# Mutating a nanobody against a Nocardia UspA domain-containing protein

The target, a UspA domain-containing protein from Nocardia: MGYQRIVVGTNGSESAQIAVAVAGELAAALDLDVTALSVWKEGGRKAGTDPAWADELTAAAAEILTAAGATRIHRSELPGTPGTVLLEVAASEPGTLLIIGGGSLGSSKARLLGSTANHVSHHSESDVVFTHKIPKRWTTVGLTTDGSDSSITAVRRGYDVAAALGARPFLVTAAKTDDAGAVTLAEVEGRADVADPDLFGHDVLTGVPAAEAICNAAWKYDLVVIGNRGMSGPARLLGSVANKVTHDIDTNLLLVNTTHP

The starting nanobody, numbered sequentially along its chain: QVQLVESGGGSVQPGESLRLSCQASGRISNLVAMAWYRQAPGKQRELVARITRDGFIKYGDSAWGRFTISRDNTRNTVYLQMTSLNVEDTAVYYCNGLSIGSGRTVEVIQYWGRGTQVTVSS

Computed backbone of the complex, before any changes:
């Protein structure tokens, strides 16, 4: 089942503006409704955290979404804690793609924005895009895989996104050797069950641990796709590779919830 | 409520340049983006370039690297500088404007100019 709608969070920061622009381009490419969501804190004393502030933010987001090509745009302003509200809104409808800013690495602003993104990455039942840039055009999408069934779920969803964007999908794996990686990618390509598997590029990464390898390759891709390594049963655990990639990657990241194939 | 008037089209030889202009008038306060589209004979209309009110730019595949979109906010005018033109660039070029309403479900309104012909022939 493909995505049914997009929800994008905005707090007015530069990283949120990037998220809104990317959400608009994804909404256009996937032909989806998109909701701009701003979360304000009731009774807060900080400037820019009241309902009027939230209304101004979603109005500004609607302009960006429209300019990016979205055609079915909604605005929502809700009280609460940003991470909690984002998760609740995303979970309220099946097939929601949640989009939020990924923040900047190595600054005090990144730590503040990283707390919402970190919370979402660990708790979201929905697939999430963490944004870092607005590509001038969508050229390449890296679909990471370790050959597991859960990673193939992420490959399929990422393929559909790449196809909608008109970007070339690359199968990406971190392996001990080039030959081992090539075997993994050939097996994944055969099992992916996508419309046109001949479009896949291949990228075998060696020489360093998987998370580092993926982050070092990020410059090649306008979007990287990774599975969260969801678990069956009552516990949800973000895998160590996915967690490190989410914190460190310097390109747009789609984190796929692979708990439900 | 918004009028868009193109100018600057014409006939050129391959490798030459043209500059298109589009001036917006009327109720332009809600105009959040302007763009150039083109339509060659027998083909669908395609995006060439878009520029937002805040200056963000998106290029279509055929324009990337050869064409430049720019905006003069004091004249409410958007330009398309086309270089290294080839025969495949022959088309009617249309100015497009996007405006929005203020509701919770946002109404998107498109405006189109009449178009200007660009012909590239040897």
């Amino acid at each position: 089942m493909g995505y049914q709608r997009i929800v994008v969070g905005t707090n007015g920061s530069e990283s949120a503006q990037i998220a809104v622009a990317v959400a608009g381009e994804l909404a256009a490419a996937l032909d989806l409704d998109v909701t701009a969501l701003s979360v304000w804190k009731e009774g807060g004393r900080k400037a820019g955290t009241d309902p009027a502030w939230a209304d101004e933010l979603t109005a500004a987001a609607a302009e960006i979404l429209t300019a990016a090509g979205a055609t079915r745009i909604h605005r929502s302003e809700l009280p609460g804690t940003p991470g909690t509200v984002l998760l609740e809104v995303a979970a309220s409808e099946p097939g929601t793609l949640l989009i939020i800013g990924g923040g900047s690495l190595g600054s005090s602003k990144a730590r503040l924005l990283g707390s919402t993104a970190n919370h979402v990455s660990h708790h979201s039942e929905s697939d999430v895009v963490f944004t870092h840039k607005i590509p001038k055009r969508w050229t390449t999408v890296g679909l990471t895989t370790d050959g597991s069934d859960s990673s193939i779920t992420a490959v399929r969803r990422g393929y559909d996104v790449a196809a909608a964007l008109g970007a070339r999908p690359f199968l990406v794996t971190a392996a001990k050797t080039d030959d081992a990686g090539a075997v993994t990618l050939a097996e994944v390509e055969g099992r992916a069950d996508v419309a046109d598997p001949d479009l896949f590029g291949h990228d075998v990464l060696t020489g360093v641990p998987a998370a580092e390898a993926i982050c070092n390759a990020a410059w090649k891709y306008d979007l990287v796709v990774i599975g969260n390594r969801g678990m069956s049963g009552p516990a949800r655990l973000l895998g160590s590779v996915a967690n490190k990639v989410t914190h460190d990657i310097d390109t747009n990241l789609l984190l796929v919830n692979t708990t439900h194939p | 409520q918004v009028q868009l008037v193109e100018s600057g089209g014409g006939s050129v030889q391959p490798g030459e340049s043209l500059r298109l202009s589009c001036q917006a008038s009327g109720r332009i306060s809600n105009l959040v983006a302007m763009a150039w589209y083109r339509q060659a004979p027998g083909k669908q209309r395609e995006l060439v370039a878009r520029i937002t009110r805040d200056g963000f730019i998106k290029y279509g595949d055929s324009a990337w690297g050869r064409f430049t979109i720019s905006r003069d906010n004091t004249r409410n005018t958007v330009y398309l500088q086309m270089t290294s033109l080839n025969v495949e660039d022959t088309a009617v070029y249309y100015c497009n404007g996007l405006s929005i309403g203020s509701g919770r479900t946002v109404e998107v309104i498109q405006y189109w100019g009449r178009g200007t012909q660009v012909t590239v022939s040897s």

Every structure, and every gain or loss of binding, was computed rather than measured.

## CDR2 and the tip of CDR3

Introducing F56V/Y59L into the binder increased its predicted affinity. In CDR2, neither Phe56 nor Val56 held a steady contact, and Leu59 gave up the faint touch that Tyr59 had made with target Lys136. The contacts did not explain the gain, but this variant became the template.

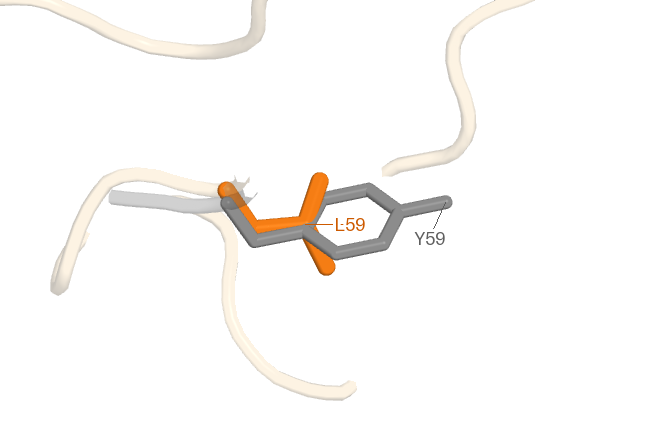
Y59L, with the old side chain in gray and the new in orange; target residues, blue in the close-ups, are too distant to be drawn here. Dashes in these pictures mark polar contacts in a single prediction; the description keeps to bonds found in a majority of the models.

L98S/I100P/S102D, all in CDR3, was a probable improvement. Leu98 had rested on Thr66 of the target helix and Ile100 on target Ala62, Glu63 and Thr66, whereas Ser98 only grazed Thr66 and Pro100 leaned on it alone. Asp102 lost the backbone hydrogen bond from Ser102 to target Arg75. Elsewhere, binder Lys58 gained contact with target Pro135 and Lys136, and binder Arg50 moved its hydrogen bond from the backbone of target Ala67 to Ala68. Proline may have stiffened the loop enough to offset the lost packing. All three mutations were carried forward.

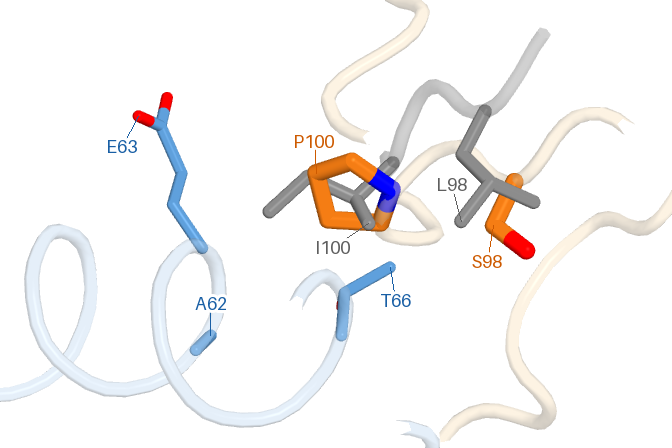
I100P and L98S, with target Ala62, Glu63 and Thr66.

With L59P/S98N/T105R, the binder was predicted to hold the target more loosely. Arg105 still lay against target His74 but lacked the hydrogen bond of Thr105, a plausible cost. Pro59 and Asn98 remained marginal to the interface, and new contact between binder Glu107 and target Arg72 did not compensate. The template was kept.

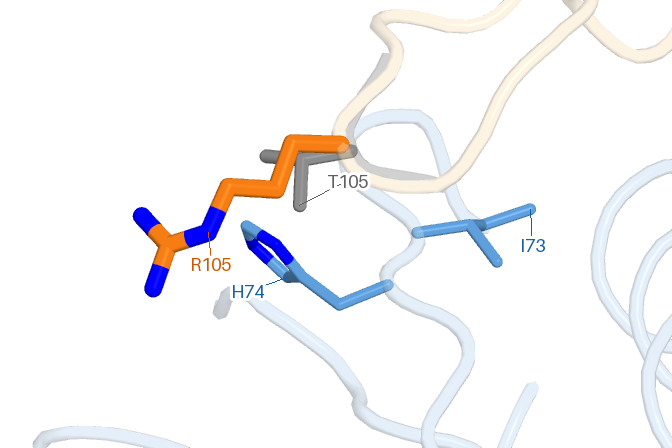
T105R, with target Ile73 and His74.

## The target helix and its neighboring strands

Relative to the template, V32I/E107R/V108I made the predicted interaction far weaker, and no reliable pose emerged. Val32 in CDR1 had sat against target Glu63, Thr66 and Ala67. Val108 in CDR3 had met target Thr66, Thr71 and Ile73, pairing its backbone with Thr71. Isoleucine may have crowded either site, while Arg107 would have brought a like charge near target Arg72.

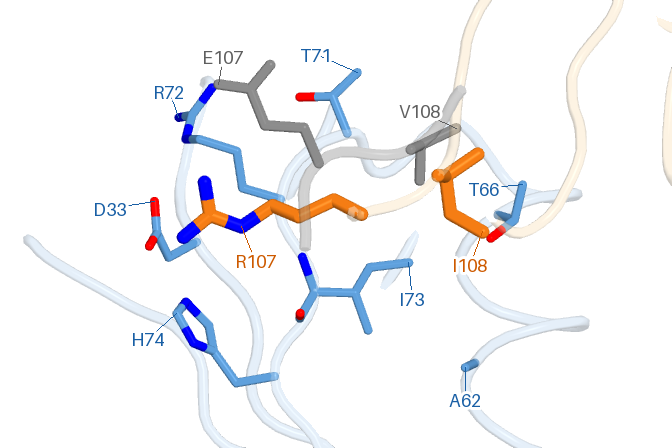
V108I and E107R laid onto the template's pose, with target residues including Thr66, Thr71, Arg72 and Ile73.

The A33W/K58M/T105N variant was expected to bind far more weakly than the template and could not be placed with confidence. Lys58 had formed a salt bridge with target Glu25 and hydrogen bonds to the backbone of target Pro135 and Lys136, which methionine's uncharged side chain cannot reproduce. Tryptophan was also probably too bulky where Ala33 met target Ala67, and Asn105 put the bond to target His74 at risk.

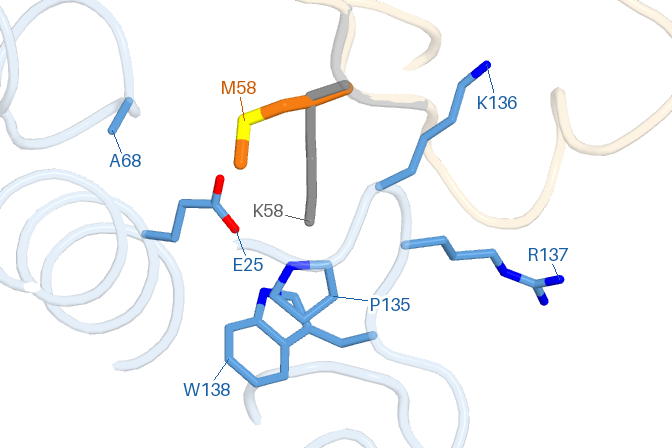
K58M laid onto the template's pose, with target Glu25, Ala68 and Pro135 through Trp138.

Were the binder to take on S99H/P100I/V106E, the predicted result would be a large loss of binding. The pose was uncertain. Ser99 had only brushed target Thr66, Pro100 had rested on it, and Val106 had paired backbones with target Ile73. Glutamate favors a strand less than valine does, and losing the proline may have loosened the loop.

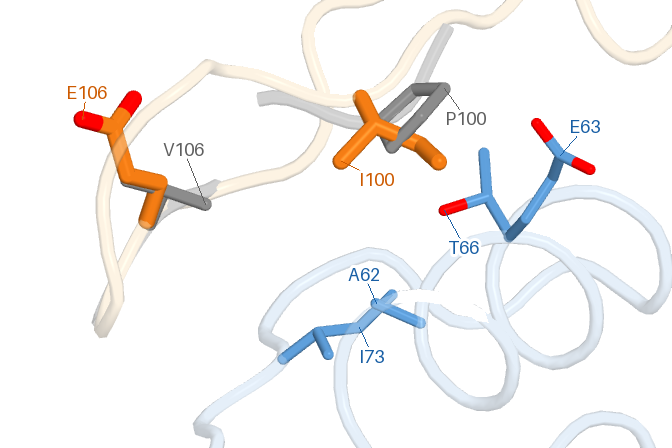
P100I and V106E, with target Ala62, Glu63, Thr66 and Ile73.

Introducing S98L/S99I/G103N sharply decreased the predicted affinity. Leu98 restored packing against target Thr66, Ile99 stayed as peripheral as serine, and Asn103 lost the light contact of Gly103 with target Arg75. These small differences hardly explained the drop, though the loop may have needed glycine's backbone freedom.

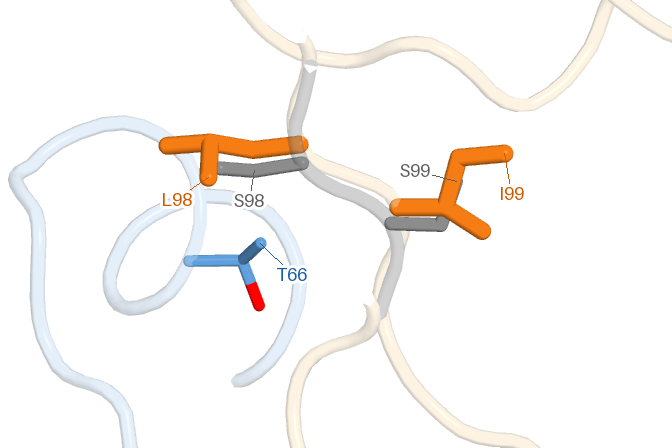
S98L and S99I, with target Thr66.

V32F/L59I was a probable large impairment and left the pose unresolved. Leu59 had merely skimmed target Lys136 and Arg137, so I would suspect Phe32, whose ring may not have fitted where valine met the target helix.

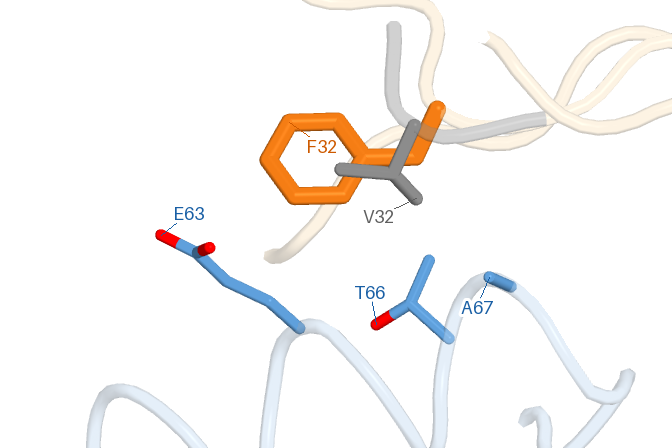
V32F, with target Glu63, Thr66 and Ala67.

With K58H/R104Y, the binder was modelled as binding far more loosely, without a dependable pose. Lys58 had paired with target Glu25, and Arg104 in CDR3 with target Asp55 and Glu77, despite the like charge of target Arg75 nearby. Neither histidine nor tyrosine offers the same reach and positive charge, so both acidic sites probably lost their partners.

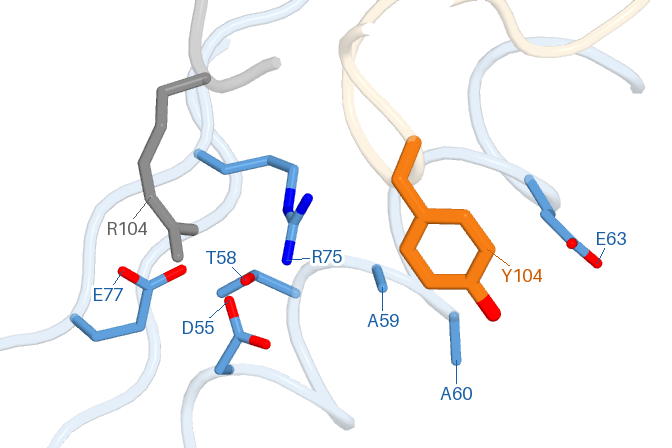
R104Y laid onto the template's pose, with target residues including Asp55, Arg75 and Glu77.

Relative to the template, P100V/V108E made the computed interaction far weaker. The binder changed pose: both residues left target Thr66 for target Trp219 and Lys220, with Glu108 forming a salt bridge to the lysine. I would read this as a sign that a charge at 108 suited the original site poorly, rather than as evidence of a useful second site.

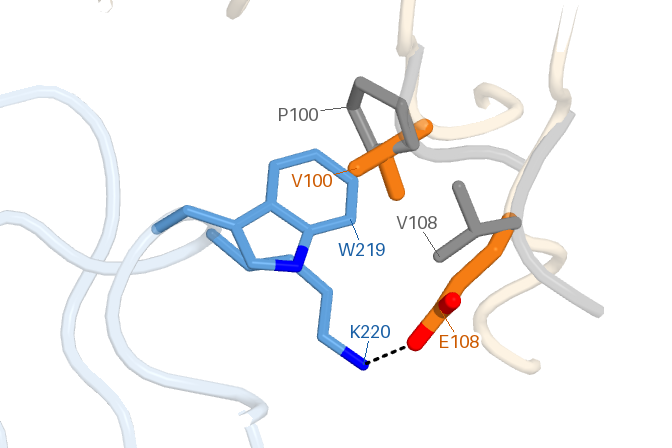
V108E and P100V, with the old binder laid onto the new pose beside target Trp219 and Lys220.

## CDR2 and the target loop around Lys136

The T52A/L59Y/G101S variant was expected to bind far more strongly than the template. Tyr59 formed a main-chain hydrogen bond with target Lys136, which leucine had only skimmed. Ala52 drew back from target Ala67, where Thr52 had packed, and Ser101, like glycine, made no steady contact. Binder Val56 now reached target Ile134, Pro100 reached target Glu63, and the Gly103 backbone bonded to target Arg75. Meanwhile binder Thr105 left target His74, and Val108 lost its backbone bond to target Thr71.

The smaller residue at 52 may have let CDR2 settle differently. Tyrosine alone was an unlikely explanation, since the starting design had Tyr59 without that bond. This variant became the template.

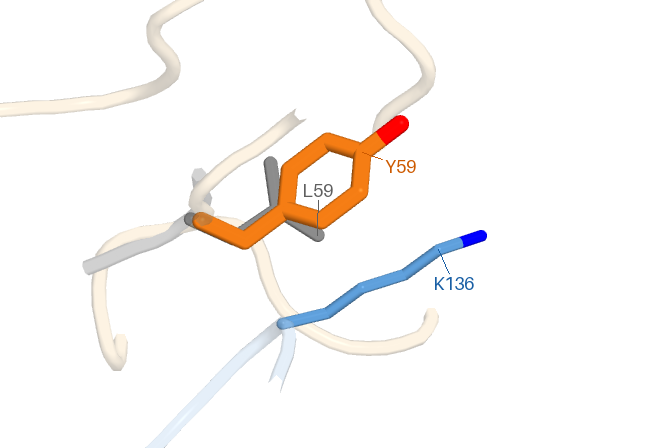
L59Y, with target Lys136.

Were this template to take on R50F/Y59Q, the predicted result would be a large loss of binding. Phe50 pressed against target Ala67, which Arg50 had only grazed, but Gln59 lost the bond to target Lys136. Binder Lys58 and Trp64 also stopped packing against that lysine, and Val56 left target Ile134. Either mutation could have lifted CDR2 off the target loop.

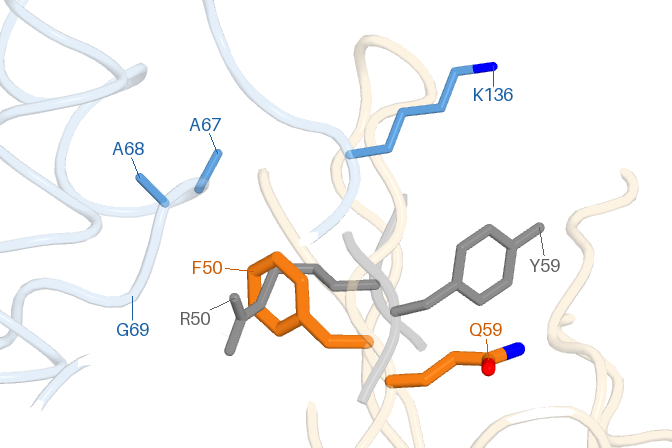
R50F and Y59Q, with target Ala67, Ala68, Gly69 and Lys136.

## CDR1 and CDR3 along the helix and strand

Introducing R50V/R104N/V106N greatly decreased the predicted affinity and gave no trustworthy pose. Arg50 had made little contact, so the CDR3 mutations were the likelier cause. Asn104 could not form salt bridges with target Asp55 and Glu77, and Asn106 put a polar group where valine had nestled against target Ile73 and Arg75.

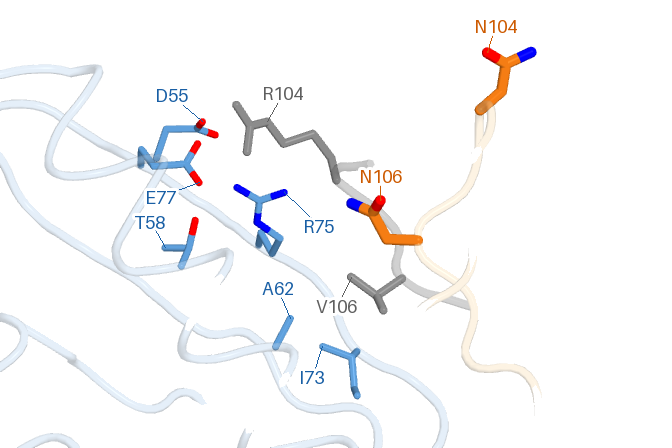
R104N and V106N laid onto the template's pose, with target residues including Asp55, Ile73, Arg75 and Glu77.

V32E/V106I was another probable large impairment. Ile106 kept valine's contacts with target Ile73 and Arg75. Glu32 still met the helix but placed its negative charge beside target Glu63, and the salt bridge from binder Arg53 to that glutamate disappeared. Repulsion seemed the likeliest cause, though CDR2 also lost contacts with target Ile134 and Pro135.

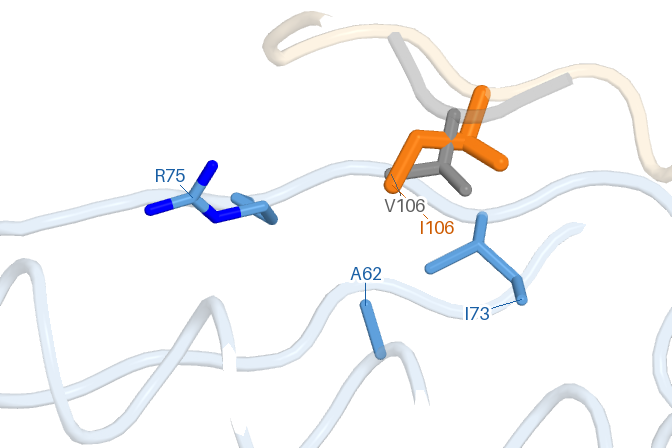
V106I, with target Ala62, Ile73 and Arg75.

With V32A/A33S/Y59F, the binder was predicted to hold the target more loosely. Ala32 and Ser33 touched the same helix residues as their predecessors, and Phe59 kept the backbone bond to target Lys136 while adding packing there. The contacts gave no clear reason, although a smaller, more polar CDR1 may have covered the helix less well.

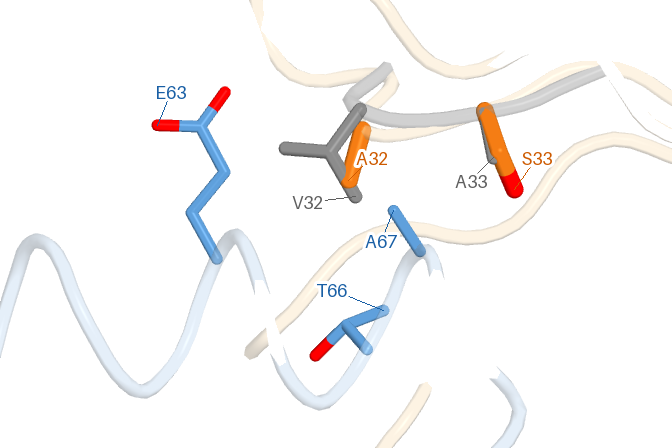
V32A and A33S, with target Glu63, Thr66 and Ala67.

Relative to the template, S98L/P100L made the predicted interaction far weaker. Leu98 lay more firmly on target Thr66 than serine had, and Leu100 extended proline's contacts to target Ala62. However, binder Val32 lost its packing against target Ala67, Val56 against target Ile134, and Lys58 against target Lys136. The added bulk may have propped the other loops away.

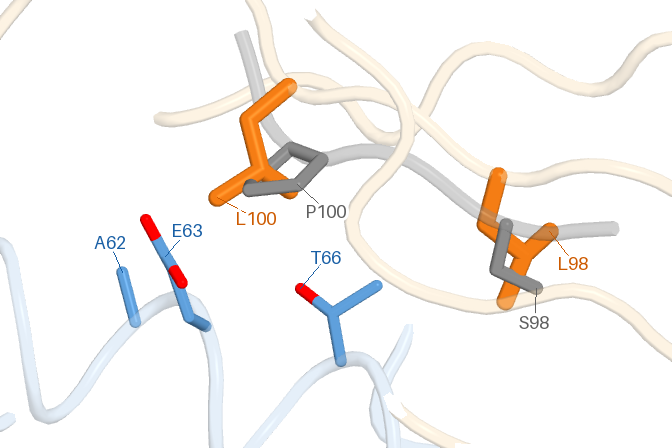
P100L and S98L, with target Ala62, Glu63 and Thr66.

The V106I/V108K variant was expected to bind far more weakly than the template, and its placement was uncertain. Ile106 had preserved valine's contacts in an earlier variant, so suspicion fell on Lys108, a long, charged side chain where valine had fitted against target Thr66 and Thr71.

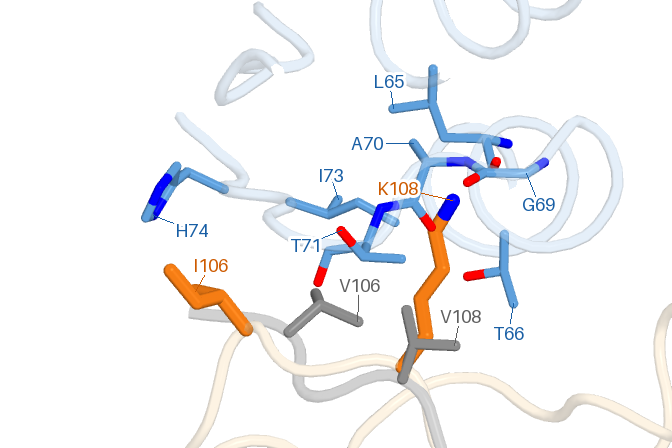
V106I and V108K laid onto the template's pose, with target residues including Thr66, Thr71 and Ile73.

## What this target wants from a binder

The best design was the T52A/L59Y/G101S variant. It had a confidently modelled interface and was predicted to bind far better than the start, from which it differed by T52A/F56V/L98S/I100P/G101S/S102D.

Its sequence: QVQLVESGGGSVQPGESLRLSCQASGRISNLVAMAWYRQAPGKQRELVARIARDGVIKYGDSAWGRFTISRDNTRNTVYLQMTSLNVEDTAVYYCNGSSPSDGRTVEVIQYWGRGTQVTVSS

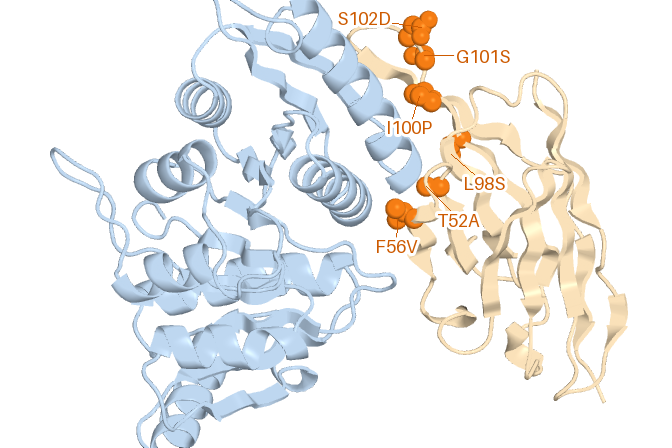
The final complex, with the target in pale blue, the binder in pale orange and side chains that differ from the start as orange spheres.

Because mutations always came in groups, each positional preference is an inference. The predictions favor long, positively charged binder side chains opposite the target's acids: Lys58 for Glu25, Arg53 for Glu63, and Arg104 for Asp55 and Glu77. Against the target helix at Glu63, Thr66 and Ala67, they favor compact, nonpolar Val32, Ala33, Pro100 and Val108, with a small Ser98 alongside.

Along the target strand at Ile73 and Arg75, they favor backbone bonds from Gly103, Arg104 and a hydrophobic Val106. At the target loop from Ile134 to Arg137, they favor packing from Val56 and Trp64, an aromatic residue at 59 whose backbone meets target Lys136, and framework Asp61 paired with target Arg137.

They disfavor removing the charge at binder position 58 or 104, an acid at 32, polar residues at 106, either charge at 108, and extra bulk against the helix, even where it adds local contact.